Engineer: The target is an MmcQ/YjbR family DNA-binding protein from Lactobacillaceae.

Target sequence: MGERTFKEFPHYLTFRHKQDNKWFALIMNVPMNKLGLEGTQEVWIIDLKLNPELIGLLQQKRGYFPAYHMNKEHWSSVILNDETDFAELKNLIDDSYQITNS

Starting minibinder: PDEQIKKFLIDKLKEAESGGLSNKELADFADKQRKKIEDILKNLGSQLSQEMKRWLVALKVKLYAAKVRNVVRQDIKDIKKVFEQ

The predicted pose of the binder on its target:
Amino acid sequence: MGERTFKEFPHYLTFRHKQDNKWFALIMNVPMNKLGLEGTQEVWIIDLKLNPELIGLLQQKRGYFPAYHMNKEHWSSVILNDETDFAELKNLIDDSYQITNS
Amino acid sequence: PDEQIKKFLIDKLKEAESGGLSNKELADFADKQRKKIEDILKNLGSQLSQEMKRWLVALKVKLYAAKVRNVVRQDIKDIKKVFEQ
Repeated sequence: MGERTFKEFPHYLTFRHKQDNKWFALIMNVPMNKLGLEGTQEVWIIDLKLNPELIGLLQQKRGYFPAYHMNKEHWSSVILNDETDFAELKNLIDDSYQITNS
Repeated sequence: PDEQIKKFLIDKLKEAESGGLSNKELADFADKQRKKIEDILKNLGSQLSQEMKRWLVALKVKLYAAKVRNVVRQDIKDIKKVFEQ
């Protein structure tokens, strides 16, 4: 039985503030079932730190999930695909940058 | 068109990585690439696979996140590495 030895970890990219290296975004490729969805197809997500009240509202929308990997009270996962509302996502990225800015 | 577009965008990232650009010029580069990706999705989206559309959206988002942090050369290098596969 021949199995490839490539790494199984999701590819990820972190974005940090320059002054203290605090994360404001984490972008990963993860299997759909890690988000509670059906299937093992990998999808891109972005984890963002957001106000907990906003997280509660966003989780009612398609494509928004409790954070994968990060603290679920303060972080949310957003699927990145052709249905993504990019105008809304840009605002959330800006919010995460501000929230994490000391 | 998937492979051709992918190669075009990867080649642009390689050029920006190696080209001696200032951080301001890298920010301008990131904005130009995001706009090109938006145009590709708008004008060619019906001809692209779902996998390619996801690839393009992910790249666009990474370029925007880099812009928010005031793009540096390491951001371009890291983005290229993830998307080069």

Analyst: All structures and binding outcomes here are computed, and none is measured.

Engineer: The first step is E38D/V68Y on the binder. What happens?

Analyst: Predicted binding is weaker. In the parent, meaning the best design so far, Glu38 on helix 2 grazes target Phe86, and Val68 on helix 3 rests against target Phe24 and Tyr97. The variant cannot be placed reliably, so the effects of the shorter acid and the larger ring are unclear.

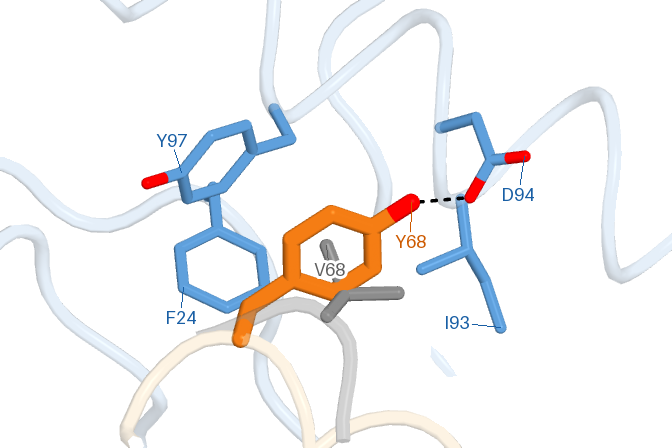
V68Y is shown with the old side chain gray, the new one orange, and target Phe24, Ile93, Asp94 and Tyr97 blue. Only one of the repeated predictions is pictured each time, with dashes for its possible hydrogen bonds; the description keeps to bonds found in a majority of the models.

Engineer: What about V57M/Y64I, both on helix 3?

Analyst: This pair weakens predicted binding. The parent's Val57 meets target Leu80 and Asn81, while its Tyr64 lies against target Phe86, Lys90 and Ile93 and hydrogen-bonds to Asp94. Isoleucine lacks both ring and hydroxyl, which may matter, but the variant's position is uncertain.

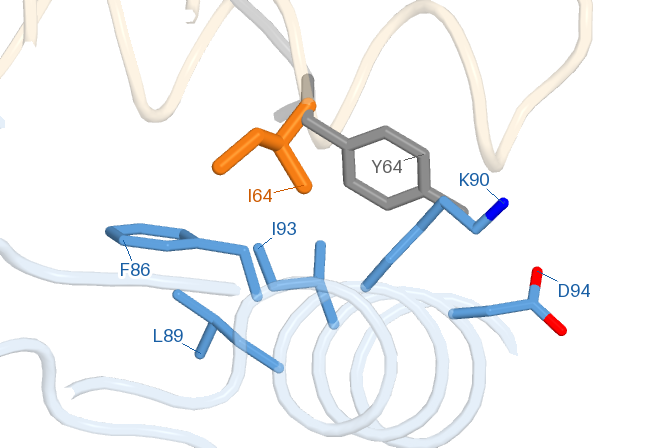
Y64I is shown with target Phe86, Lys90, Ile93 and Asp94.

Engineer: And Y64I/R69K?

Analyst: Binding is again predicted to be weaker, with no dependable arrangement. Lysine keeps the charge of binder Arg69, which contacts target Arg16 and Phe24 in the parent. Suspicion falls on the recurring Y64I, though neither step isolates it.

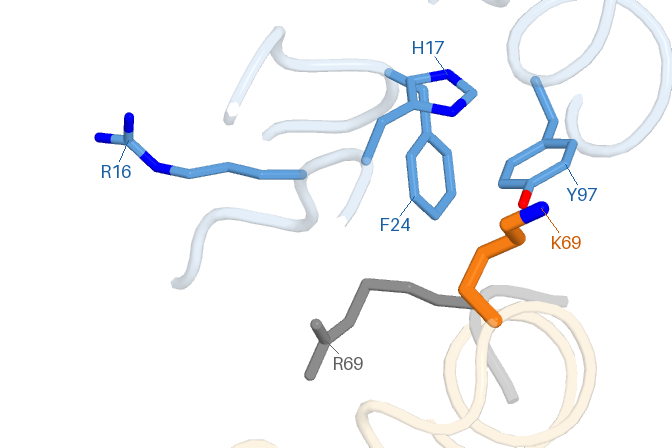
R69K is overlaid on the parent's pose near target Arg16, Phe24 and Tyr97.

Engineer: How does K53H/V68F fare?

Analyst: It gives weaker predicted binding. Lys53 on binder helix 3 forms a salt bridge with target Asp82, which a mostly neutral histidine is unlikely to preserve. Without a reliable complex, the fit of the binder's new Phe68 is unknown.

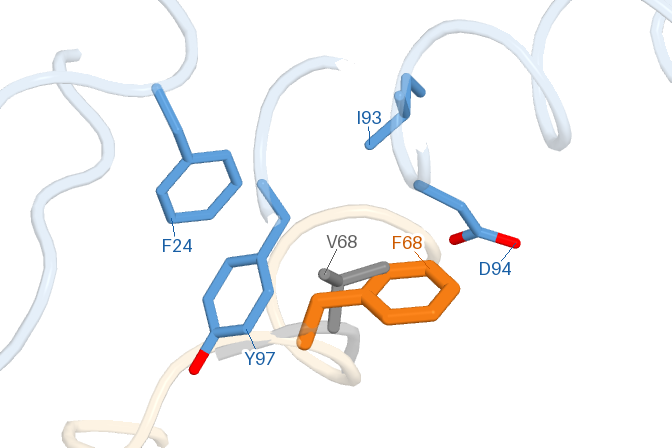
V68F is overlaid on the parent's pose near target Phe24, Ile93 and Tyr97.

Engineer: What does E38N/D78M do?

Analyst: Predicted binding weakens. The binder gives up two negative charges, one near target Phe86 and one on helix 4 against target Leu13. Methionine might seem a suitable neighbor for leucine, but the placement is too uncertain to explain the result.

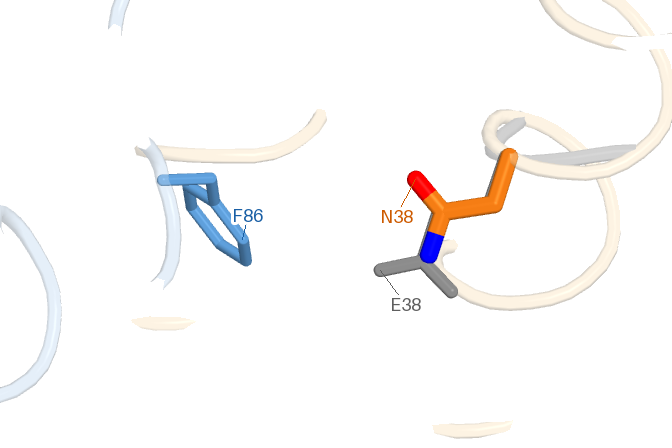
E38N is overlaid on the parent's pose beside target Phe86.

Engineer: And two aromatic rings, A66F/D78Y?

Analyst: The prediction is weaker binding. Ala66 on binder helix 3 only brushes target Phe15, and binder Asp78 sits against target Leu13. The rings may be too bulky, though no trustworthy model confirms that.

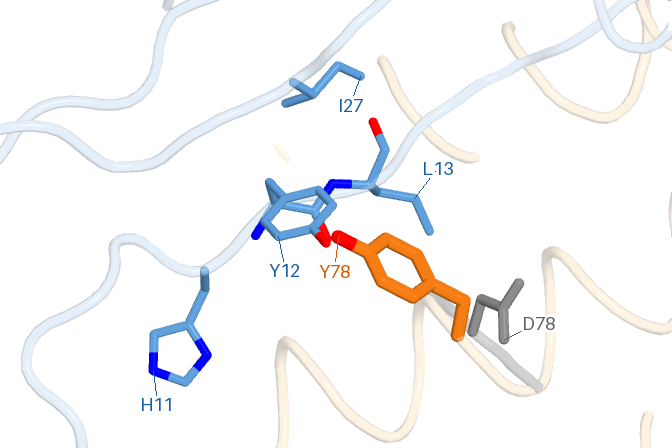
D78Y is overlaid on the parent's pose near target His11, Leu13 and Ile27.

Engineer: What comes of Q50F/K53Q?

Analyst: Modelled binding is weaker, and the binder has no clear placement. In the parent, both helix 3 residues reach target Asp82, Gln50 only lightly. Glutamine cannot supply the charge of binder Lys53, so a lost salt bridge could account for both this step and the histidine variant.

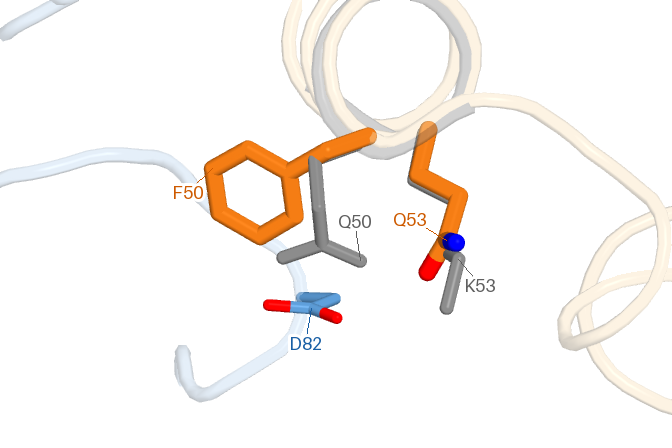
Q50F/K53Q is overlaid on the parent's pose beside target Asp82.

Engineer: How about K60Y alone?

Analyst: That single edit weakens predicted binding. Lys60 on binder helix 3 lies against target Phe86. Its flexible chain may fit where a rigid ring cannot, but the new contacts are unresolved. The starting design is still the parent.

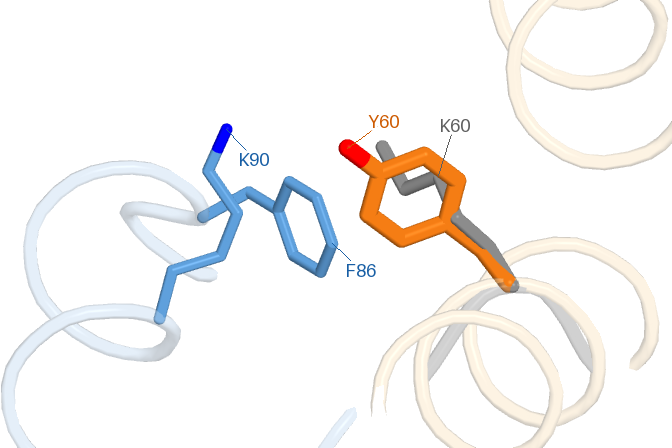
K60Y is overlaid on the parent's pose near target Phe86 and Lys90.

Engineer: What happens with R69A/V72D?

Analyst: Predicted binding is much stronger, and this becomes the parent. At the end of helix 3, binder Ala69 keeps the contact with target Phe24, leaves Arg16 and gains a backbone hydrogen bond to Lys18. The binder's loop position 72, previously without a steady partner, now grazes that lysine, and binder Asp75 forms a salt bridge with it. Binder Lys62 also reaches target Phe15. Removing a positive charge and adding a negative one plausibly suits this basic patch, though neither edit can be credited alone.

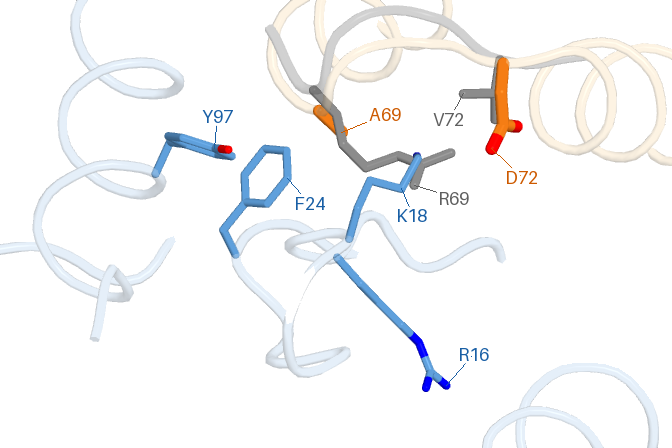
R69A/V72D is shown with target Arg16, Lys18, Phe24 and Tyr97.

Engineer: From that parent, what does Y64E/N70K give?

Analyst: Far weaker predicted binding, with no reliable placement. Glutamate replaces the binder's ring with a charge near the target's hydrophobic Ile93 and acidic Asp94. Binder Asn70, a loop residue brushing target Lys18 and Tyr97, turns positive. Either edit could bring repulsion.

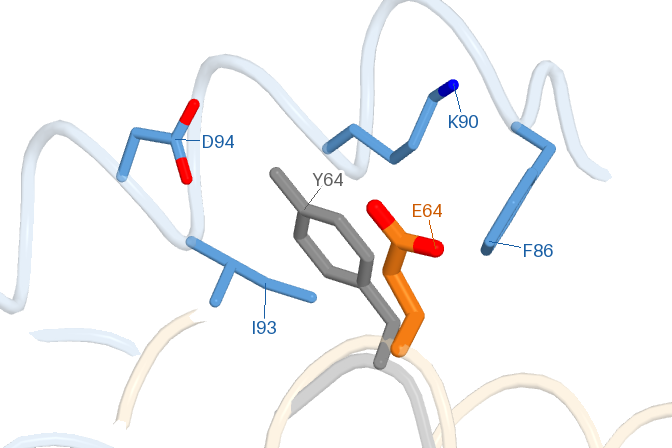
Y64E is overlaid on the parent's pose near target Phe86, Ile93 and Asp94.

Engineer: And E38M/A66F?

Analyst: Binding is predicted to be much weaker. The light contacts with target Phe86 and Phe15 disappear, and neither larger side chain finds a steady partner. Binder Ala69 loses its hydrogen bond to target Lys18. Contacts appear elsewhere with target Thr14, Ile27 and Tyr97, suggesting a shifted fit that does not compensate.

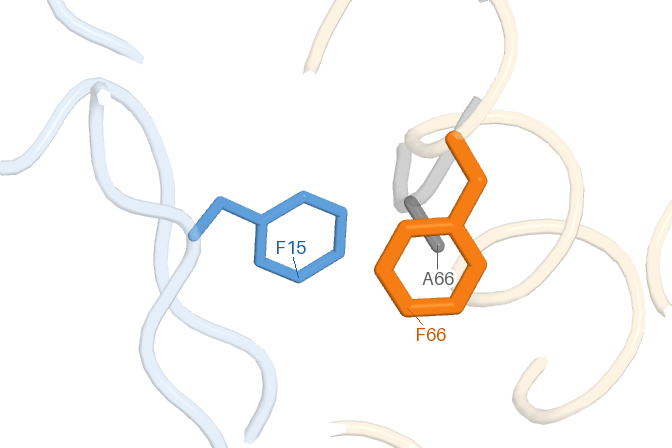
A66F is shown with target Phe15.

Engineer: How does V68Y/K80I compare?

Analyst: It strengthens predicted binding greatly, and both edits carry forward. Binder Tyr68 keeps valine's contacts with target Phe24, Ile93 and Tyr97 and adds Asp94, although binder Tyr64 loses its hydrogen bond there. Binder Lys62 gains a hydrogen bond to the target's Thr14 backbone, and binder Arg34 no longer sits near the like charge of target Lys90. Position 80, on helix 4, has no steady target contact before or after. Tyrosine therefore seems the likelier contributor, but given the E38D/V68Y result, any benefit depends on the surrounding sequence.

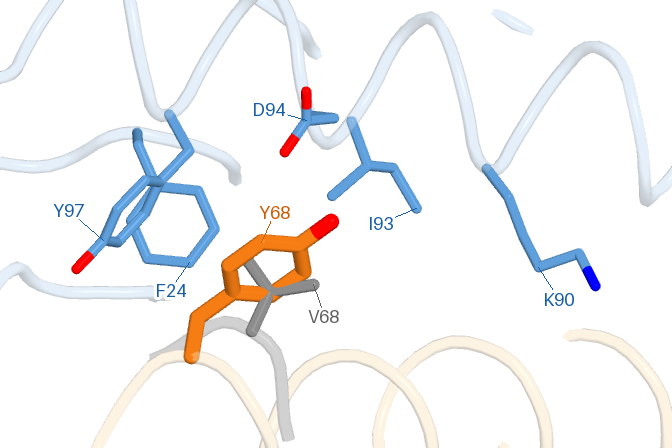
V68Y is shown with target Phe24, Ile93, Asp94 and Tyr97.

Engineer: What about Y64L/V82N?

Analyst: Predicted binding weakens sharply, leaving no dependable complex. Leucine may cover target Phe86, Lys90 and Ile93 less well than the binder's tyrosine. On helix 4, polar asparagine replaces a valine nestled against target Leu13 and Trp44. Either could be costly.

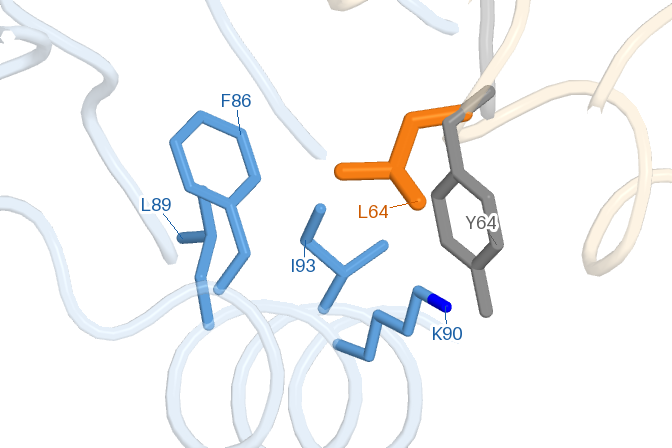
Y64L is shown with target Phe86, Leu89, Lys90 and Ile93.

Engineer: And K62A, on helix 3?

Analyst: Predicted binding is stronger, making this the parent. Binder Lys62 lies against target Leu13 and Phe15 and bonds to Thr14, whereas alanine only skims Leu13, Phe15 and Ile27. Binder Ala66 now settles against target Phe15, binder Arg34 meets target Phe86, and binder Ala69 gains a backbone hydrogen bond to target Lys18. Binder Tyr68 does lose target Phe24 and Ile93. Taking a long, charged chain off a hydrophobic patch probably lets the helix seat better.

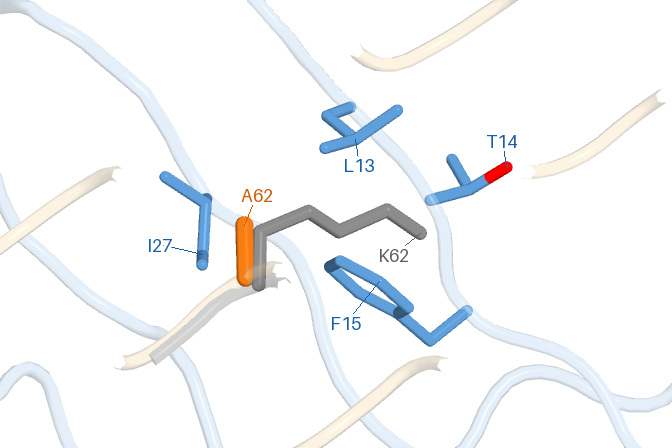
K62A is shown with target Leu13, Thr14, Phe15 and Ile27.

Engineer: What does the neighboring V61Y do?

Analyst: It makes predicted binding weaker. Tyrosine retains valine's contacts with target Leu80, Phe86 and Leu89 and adds Thr84. However, binder Tyr64 loses target Phe86, and binder Asp72 loses target Lys18. The extra bulk may disturb the fit elsewhere.

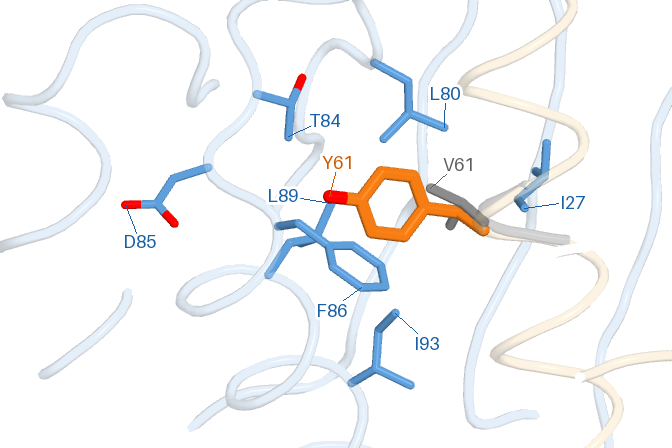
V61Y is shown with target Leu80, Thr84, Phe86 and Leu89.

Engineer: How about A58L/Y68E?

Analyst: Weaker binding is predicted. On helix 3, binder Leu58 adds target Ile27 to alanine's contact with Trp44, but binder Val82 loses target His11 and Trp44. Binder Glu68 touches target Phe24 and Tyr97, yet puts a negative charge beside Asp94, where tyrosine offers a hydrogen bond. Both crowding and repulsion are plausible.

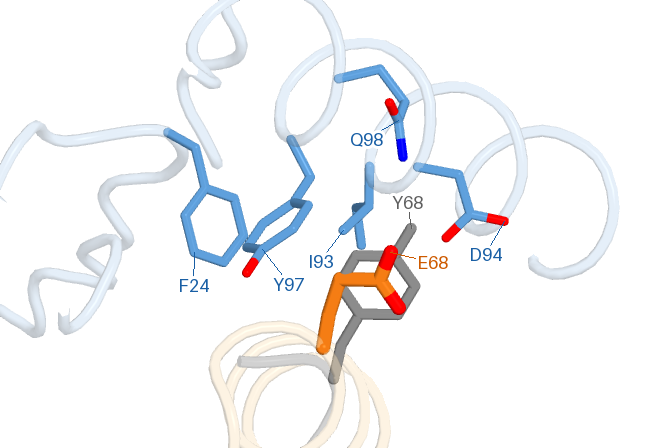
Y68E is shown with target Phe24, Asp94 and Tyr97.

Engineer: And R34Y/V61M?

Analyst: Predicted binding is essentially unchanged, so the parent stays. On helix 2, binder Tyr34 trades arginine's contact with target Phe86 for packing and a hydrogen bond with Lys90. Binder Met61 keeps valine's partners. As with V61Y, binder Tyr64 and Asp72 lose target Phe86 and Lys18 respectively, so gains and losses may cancel.

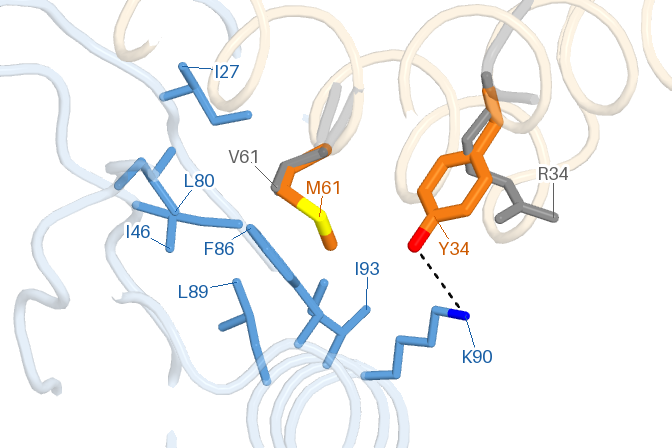
R34Y/V61M is shown with target Leu80, Phe86, Leu89 and Lys90.

Engineer: Which design is best overall?

Analyst: The one carrying K62A/V68Y/R69A/V72D/K80I, with far stronger predicted binding than the start: PDEQIKKFLIDKLKEAESGGLSNKELADFADKQRKKIEDILKNLGSQLSQEMKRWLVALKVALYAAKYANVDRQDIKDIIKVFEQ

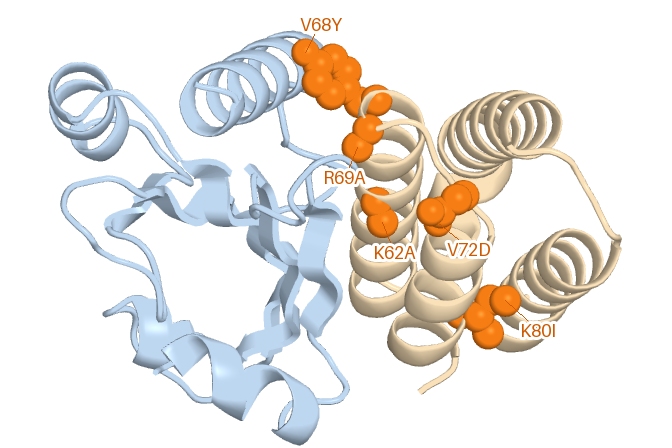
The final complex is shown with the target pale blue, the binder pale orange and the side chains that differ from the start as orange spheres.

Engineer: What does this target want from a binder?

Analyst: The predictions favor an interface carried by binder helix 3. Compact Val61 sits among target Leu80, Phe86 and Leu89, while the binder's Tyr64 and Tyr68 cover the target helix from Phe86 to Tyr97. Alanine suits binder positions 62 and 69, and the binder's acidic Asp72 and Asp75 face target Lys18. The favored design also keeps Lys53 for target Asp82, Lys60 for target Phe86, and hydrophobic Val82 for target Leu13 and Trp44.

The predictions disfavor tyrosine at binder position 60 or 61 and lysine at 62. Less certainly, because those edits come in pairs, they also argue against replacing Tyr64 or Lys53, putting phenylalanine at 66, or placing an acid at 68 beside target Asp94.